# Designing a minibinder against DNA polymerase III subunit delta

The target is bacterial DNA polymerase III subunit delta.

Target sequence: MALTLGDANRMVQAAIGEAERIGINLSVAVVDAGGHLLAFNRMENAIFISAVAAQGKAIGSVGFGRDSSAIPGDSPVIQAIMATQGGKIIPAQGALPIVQNGQVVGAIGGSGGTAQQDEDCARMGLSAL

Starting binder: HKTRKERAAERFVKEMFEDLFNLKKHFANSDDDSGAESGAFSPQFLALFFLAFRVQLQKILNQ

The two are predicted to dock like this:
């Protein structure tokens, strides 16, 4: 079962709602199973690097099928993959895989707060699926 | 008697497969909330790994 654009937009808005509630400026990205962007929003005061990071964390999460916090950034294999993928993968906390029927169908990632705040916002996004 | 390129290639191959094994162990021990199958590499991860492996090895052997 594939994510729809409507699913992705609901998750983005829920993550932004959580960011507003806790008082951070968040970028949030939802990618599909192939790591391609479905939905993205940057809150006005989120710095541009957070936009890059949110997408990169989500791509990492779906690429490994794990929370992005679980990706060991100093692994030579991970570094080789990152180099071959043009730096699109960011192995840092803040993204979660979207799982349906035991299958990873995408990921949602946030950036702009602390690492835990980013993940908490992504998890709020998952709850709106 | 091996060339510099051949020694570099052998070291790269050893490093990559040793680290791949370490990653498998790492993900088998990981306690994340994804609901994803523990310890297994996804087909997408394996495709990324083998692409990266071939690209990097080719660079070593060409330079």
């Amino acid at each position: 079962m594939a994510l729809t654009l409507g699913d992705a937009n609901r998750m983005v808005q829920a993550a932004i709602g959580e960011a507003e509630r806790i008082g951070i400026n968040l970028s949030v990205a939802v990618v599909d199973a192939g790591g391609h962007l479905l939905a993205f929003n940057r809150m006005e005061n989120a710095i541009f690097i957070s936009a890059v990071a949110a997408q990169g964390k989500a791509i990492g999460s779906v690429g490994f099928g794990r929370d992005s916090s679980a990706i060991p950034g100093d692994s030579p294999v991970i570094q080789a993959i990152m180099a071959t993928q043009g730096g699109k993968i960011i192995p840092a906390q803040g993204a979660l895989p979207i799982v349906q029927n035991g299958q990873v169908v995408g990921a949602i990632g946030g950036s702009g707060g602390t690492a835990q705040q980013d993940e908490d916002c992504a998890r709020m996004g998952l709850s709106a699926l | 008697h091996k060339t510099r390129k051949e020694r570099a290639a052998e070291r790269f191959v050893k490093e990559m497969f040793e680290d791949l094994f370490n990653l498998k162990k790492h993900f088998a021990n990981s306690d994340d909330d994804s609901g994803a199958e523990s310890g297994a590499f996804s087909p997408q991860f394996l495709a990324l790994f083998f692409l990266a492996f071939r690209v990097q090895l080719q660079k070593i052997l060409n330079q």

Every structure and binding verdict here comes from computation, with no experimental measurement behind it.

## The binder's loop and helix 2

Q: What does H1S/D33S do to the starting binder?

A: Predicted binding is stronger, and this mutant becomes the incumbent. Loop residue D33 has no lasting contact, whereas S33 hydrogen-bonds to target D67 and R123 and rests against P97. Removing a negative charge near target D67 plausibly helps. Position 1 makes no lasting contact either way, so D33S is the likelier contributor.

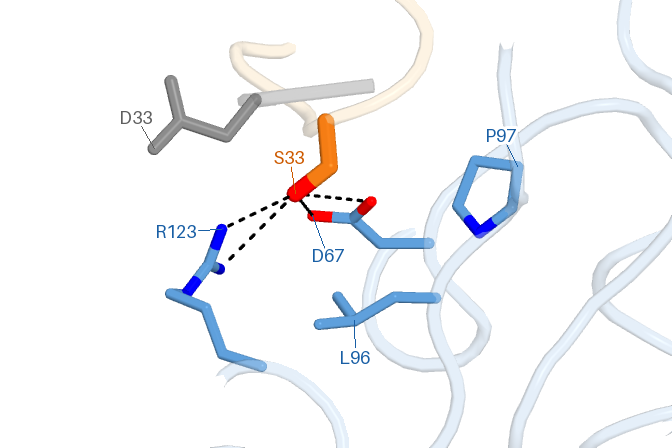
D33S near target D67, P97 and R123, with the old side chain gray, the new one orange and target residues blue. These views use one predicted model apiece and draw its polar contacts as dashes; the discussion ignores those that don't recur across predictions.

Q: How does F45K/F49Y fare in helix 2?

A: It is far inferior by the score. In the incumbent, F45 lies against target F64 and I81, and F49 against V77. The mutant cannot be placed reliably, perhaps because this greasy patch offers little to a charge or a hydroxyl.

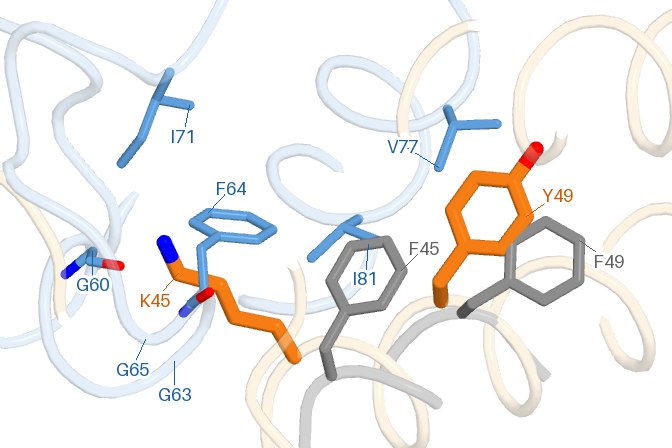
F45K/F49Y overlaid on the earlier pose, beside target F64, V77 and I81.

Q: What about L48R alone, in the same helix?

A: It is predicted to be severely damaging. L48 fits against target G63, I81 and Q85, and with arginine no dependable binding mode emerges. A long, charged side chain probably suits this snug site poorly.

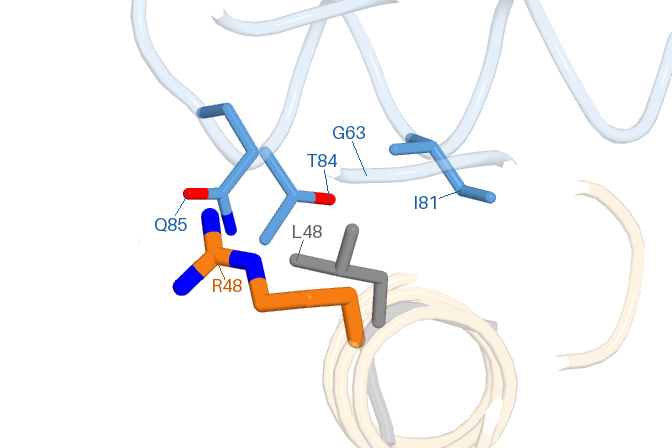
L48R overlaid on the earlier pose, beside target G63, I81 and Q85.

Q: And the combination F45L/L48R/L51V?

A: Predicted binding is much weaker. These positions normally cover target F64, I81 and T84, and the mutant's placement is uncertain. L48R is damaging enough alone that we learn little about its companions.

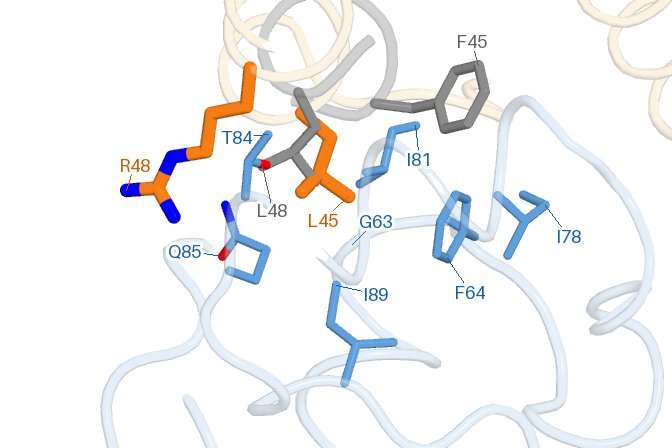
F45L/L48R near target F64, I81, T84 and Q85.

Q: What happens with Q44S, early in helix 2?

A: It is predicted to be tolerated, with no real gain, so Q44 stays. Glutamine only grazes the target around A33 and G63. Serine hydrogen-bonds to the target backbone at V62 and G63, while binder F45 gains a backbone bond to G63 and contact with V77. New hydrogen bonds may merely repay the cost of shedding water.

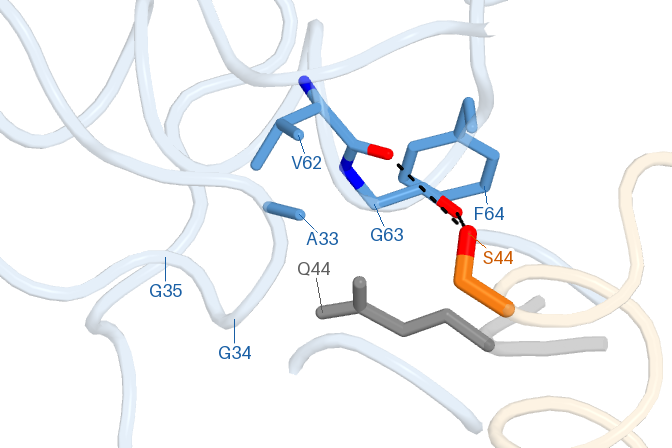
Q44S beside target A33, V62 and G63.

## The two helices

Q: How does D19Y/F49W, one substitution in each helix, compare?

A: It is predicted to weaken binding greatly. Binder D19 hydrogen-bonds to target S75 and the backbone of V77, a typical way for aspartate to cap the start of a helix. Tyrosine is unlikely to copy that geometry, and W49 may crowd target V77. With no trustworthy pose, either could be responsible.

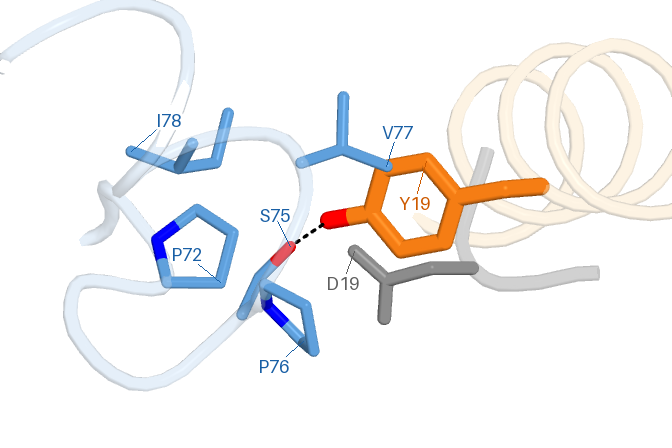
D19Y beside target S75, P76 and V77.

Q: What does F27W/A52V do?

A: This mutant is inferior by the score. In helix 1, F27 touches target R66, A70 and P72; W27 meets F64, R66 and I78 and hydrogen-bonds to the A70 backbone. In helix 2, V52 keeps target A80 but trades I81 for T84. Binder L48 and L51 also loosen from target Q85 and T84. The contacts alone do not identify the cause.

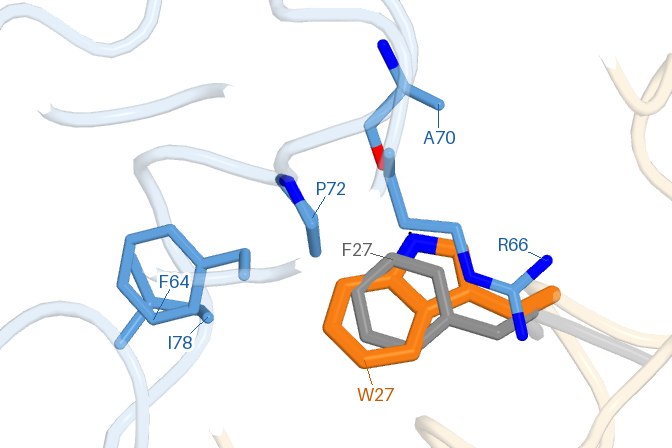
F27W among target F64, R66, A70 and I78.

Q: And F27W by itself?

A: It is predicted to be advantageous and joins the incumbent. The larger ring again reaches target F64 and I78, and its NH can donate the bond to the A70 backbone that phenylalanine cannot. Binder L48 and L51 loosen here too, so the previous setback points to A52V, whose branched side chain may be too bulky against the target helix.

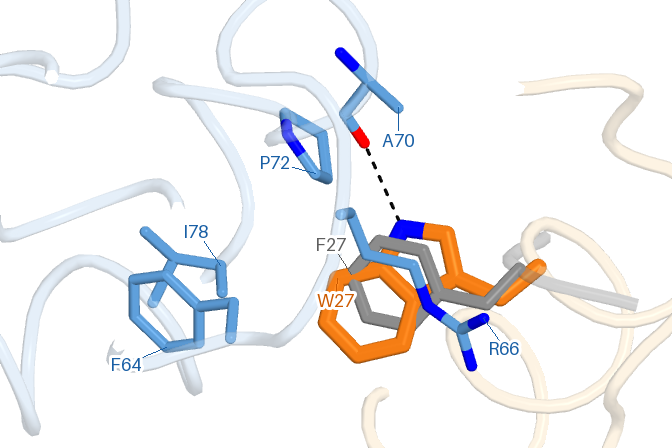
F27W alone, with target F64, A70, P72 and I78.

Q: What is the effect of L51H in helix 2?

A: Predicted binding is about the same, and L51 remains. Leucine skims target T84 and Q85, while histidine settles against T84, and the backbone of binder A40 bonds to target R66. This looks like an edge position that accepts some polarity.

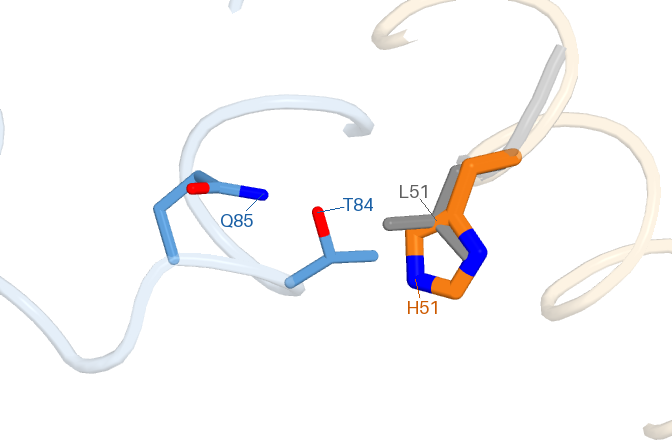
L51H beside target T84 and Q85.

Q: How does M16Y/H26Y fare in helix 1?

A: It is superior by the score, and both substitutions carry forward. Y16 keeps methionine's contact with target V77 but gives up P76. Y26 keeps histidine's contact with target P72 and adds A70, and the binder's A40 backbone bonds to target R66. Broad rings may cover these small nonpolar residues well, though neither substitution is tested alone.

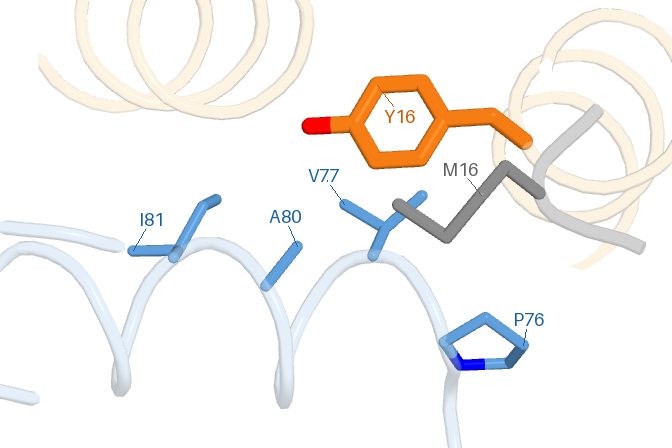
M16Y near target P76, V77 and A80.

## Around target R66 and V77

Q: What follows from W27Y/D32N/S42W, spanning helix 1 and the loop?

A: Predicted binding is far weaker. Y27 retains only target R66 from tryptophan's partners, N32 forfeits aspartate's salt bridge to R66, and W42 finds no stable partner where serine brushed the target. The binder shifts, and its S33 loses bonds to target D67 and R123. New contacts, including a salt bridge from binder E37 to target R66, apparently cannot compensate.

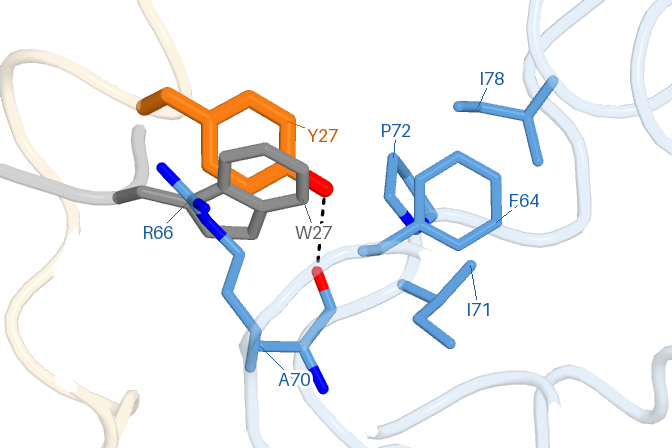
W27Y among target F64, R66, A70 and I78.

Q: What about S34T/F49Y, in the loop and helix 2?

A: The pair is predicted to be highly damaging. T34 leans on target P97, which serine only skims, and Y49 still meets target V77. Binder S33 loses its bond to target R123, but the contacts hardly explain so large a drop. Burying the tyrosine hydroxyl is one possible cost.

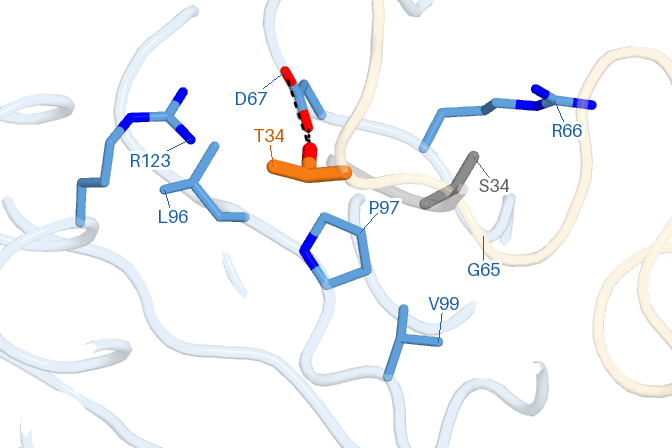
S34T near target D67, P97 and V99.

Q: How does D19V/L51Y affect the design?

A: It is far inferior by the score. V19 touches target V77 but cannot make aspartate's hydrogen bonds. Binder L23 pulls away from target V77 and I78, and W27 from I78. Y51 meets target T84, and some contacts form elsewhere, yet losing the polar anchor plausibly unseats helix 1.

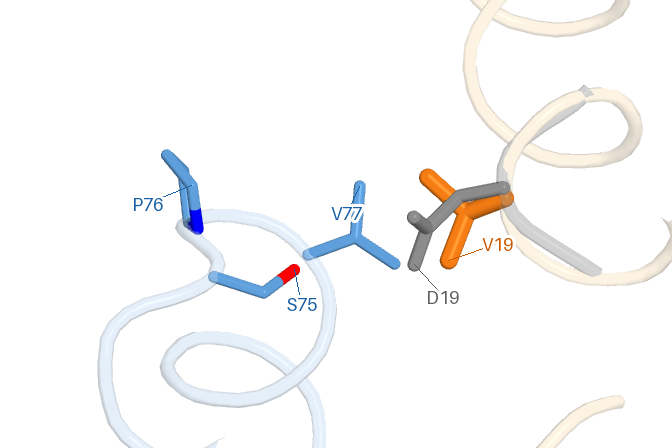
D19V beside target S75, P76 and V77.

Q: Where does D32N/F45M leave predicted binding?

A: It is much weaker. N32 touches target R66 without the salt bridge. M45 keeps target F64 but loses V77, I81 and the backbone bond to G63, while binder S33 and A40 also lose hydrogen bonds. Both the missing charge and the missing ring could matter.

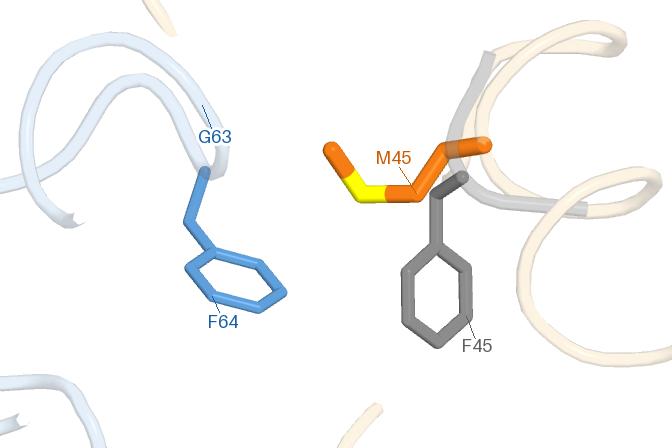
F45M beside target G63 and F64, with the old binder overlaid on the new pose.

Q: What does D19N/S33Y/F45H do?

A: It is predicted to weaken binding sharply. The substitutions alter the binder's partners for target S75, D67 and F64 at once, and no convincing complex results. Histidine may be too polar at position 45, but the effects cannot be separated.

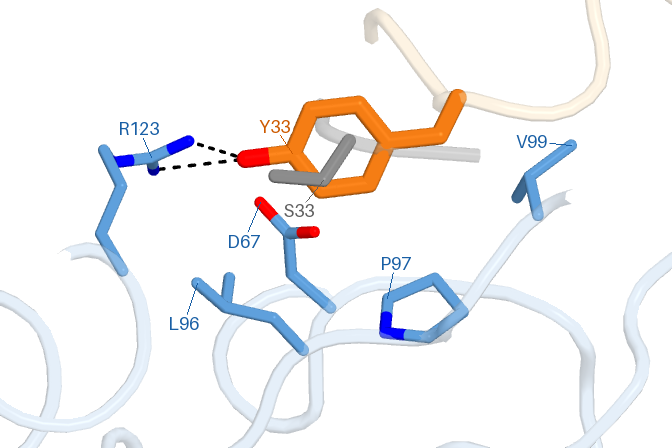
S33Y near target D67, P97 and R123.

Q: And Y26F/S33Y?

A: Predicted binding is weaker. F26 only brushes target A70 and P72, where tyrosine sits firmly. Y33 lies against target R123 and bonds to it, but loses serine's bonds to D67 and contact with P97. A small polar residue may fit this loop better, although Y26F could share the blame.

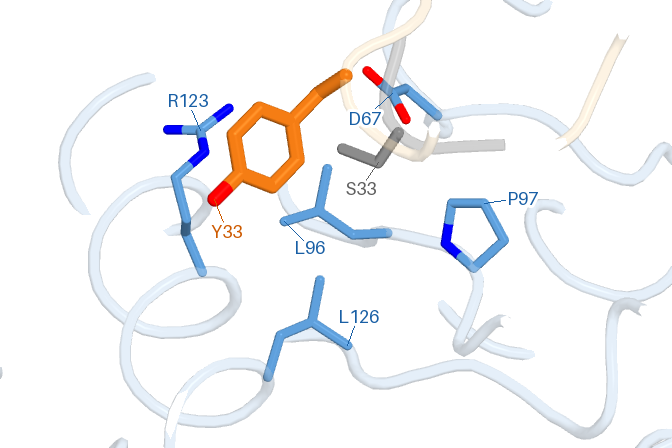
S33Y with target D67, P97, R123 and L126.

## Helix faces and the loop backbone

Q: How does L20G/F45M/A52I fare across the helices?

A: It is predicted to be severely damaging. L20 scarcely reaches target V77, but glycine may destabilize helix 1. M45 removes the ring lying against target F64, and I52 adds bulk where alanine meets target A80 and I81. The mutant has no reliable pose, so these remain inferences.

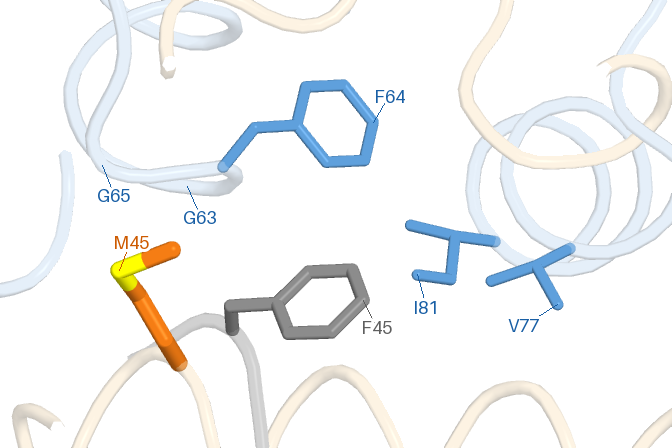
F45M overlaid on the earlier pose, near target F64, V77 and I81.

Q: What happens with D19L/F45W?

A: The mutant is far inferior by the score, and its position on the target is unresolved. Leucine cannot replace aspartate's bonds to target S75 and V77, while tryptophan may overfill phenylalanine's site among target F64, V77 and I81.

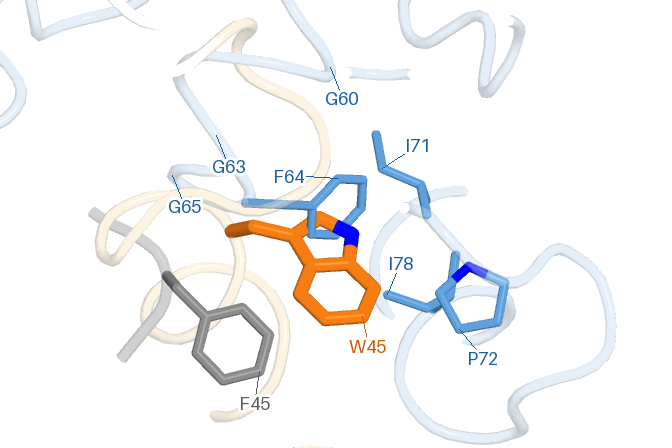
F45W overlaid on the earlier pose, near target G63, F64 and I78.

Q: What does F21A/A36I/L51H do?

A: It is predicted to strengthen binding and becomes the incumbent. Loop residue A36 only grazes target R66, whereas I36 rests on target V99 and bonds through its backbone to G65 and R66. Binder S34 and E37 gain bonds to target D67 and R66 respectively, as S33 loses its own. H51 meets target T84, and position 21 has no lasting contact either way. Since L51H alone is neutral in an earlier background, A36I is the likeliest contributor, though it is not isolated.

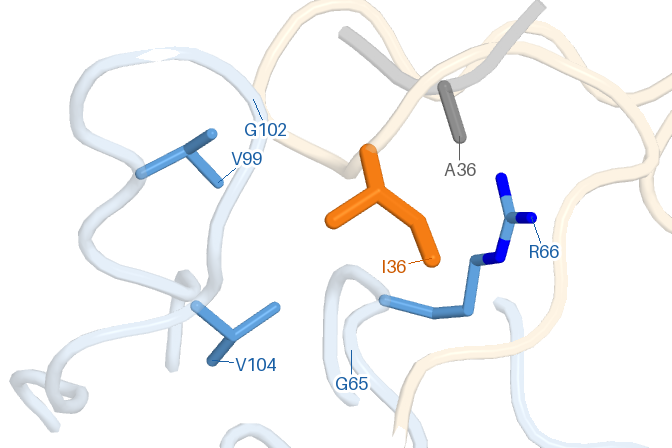
A36I beside target G65, R66 and V99.

## The whole interface

The best design is this last incumbent, H1S/M16Y/F21A/H26Y/F27W/D33S/A36I/L51H. It is far superior to the start by the score, and its interface is confidently predicted.

Final binder: SKTRKERAAERFVKEYFEDLANLKKYWANSDDSSGIESGAFSPQFLALFFHAFRVQLQKILNQ

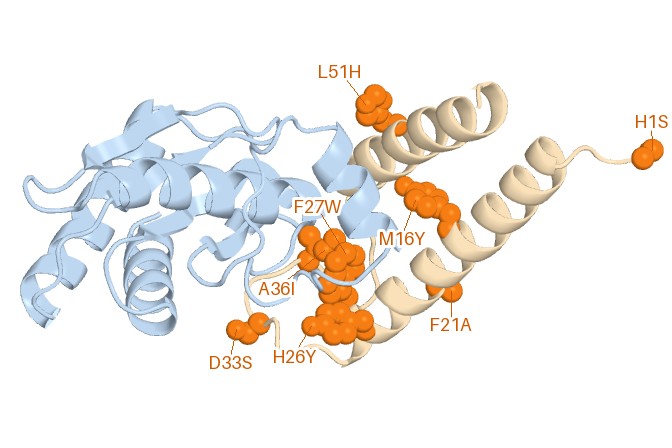
The final complex, with the target pale blue, the binder pale orange and side chains that differ from the start as orange spheres.

In binder helix 1, the predictions favor aspartate at 19 to bond with target S75 and the V77 backbone, and tryptophan at 27 to reach target F64 and I78 while bonding to A70. Nonpolar L23 lies between them, flanked by tyrosines at 16 and 26, which are favored as a pair.

In helix 2, they favor F45, L48 and F49 over the hydrophobic patch of target F64, V77 and I81, with a small alanine at 52. Binder positions 44 and 51 allow some variation. In the loop, the preferred design has acidic D32 near target R66, serines at 33 and 34, and nonpolar I36 against target V99, with backbone bonds to target G65 and R66.

The clearest things to avoid in the binder are arginine at 48 and extra bulk at 52. The predictions also disfavor every mutant that replaces D19, D32, F45 or F49, although those substitutions always come with others.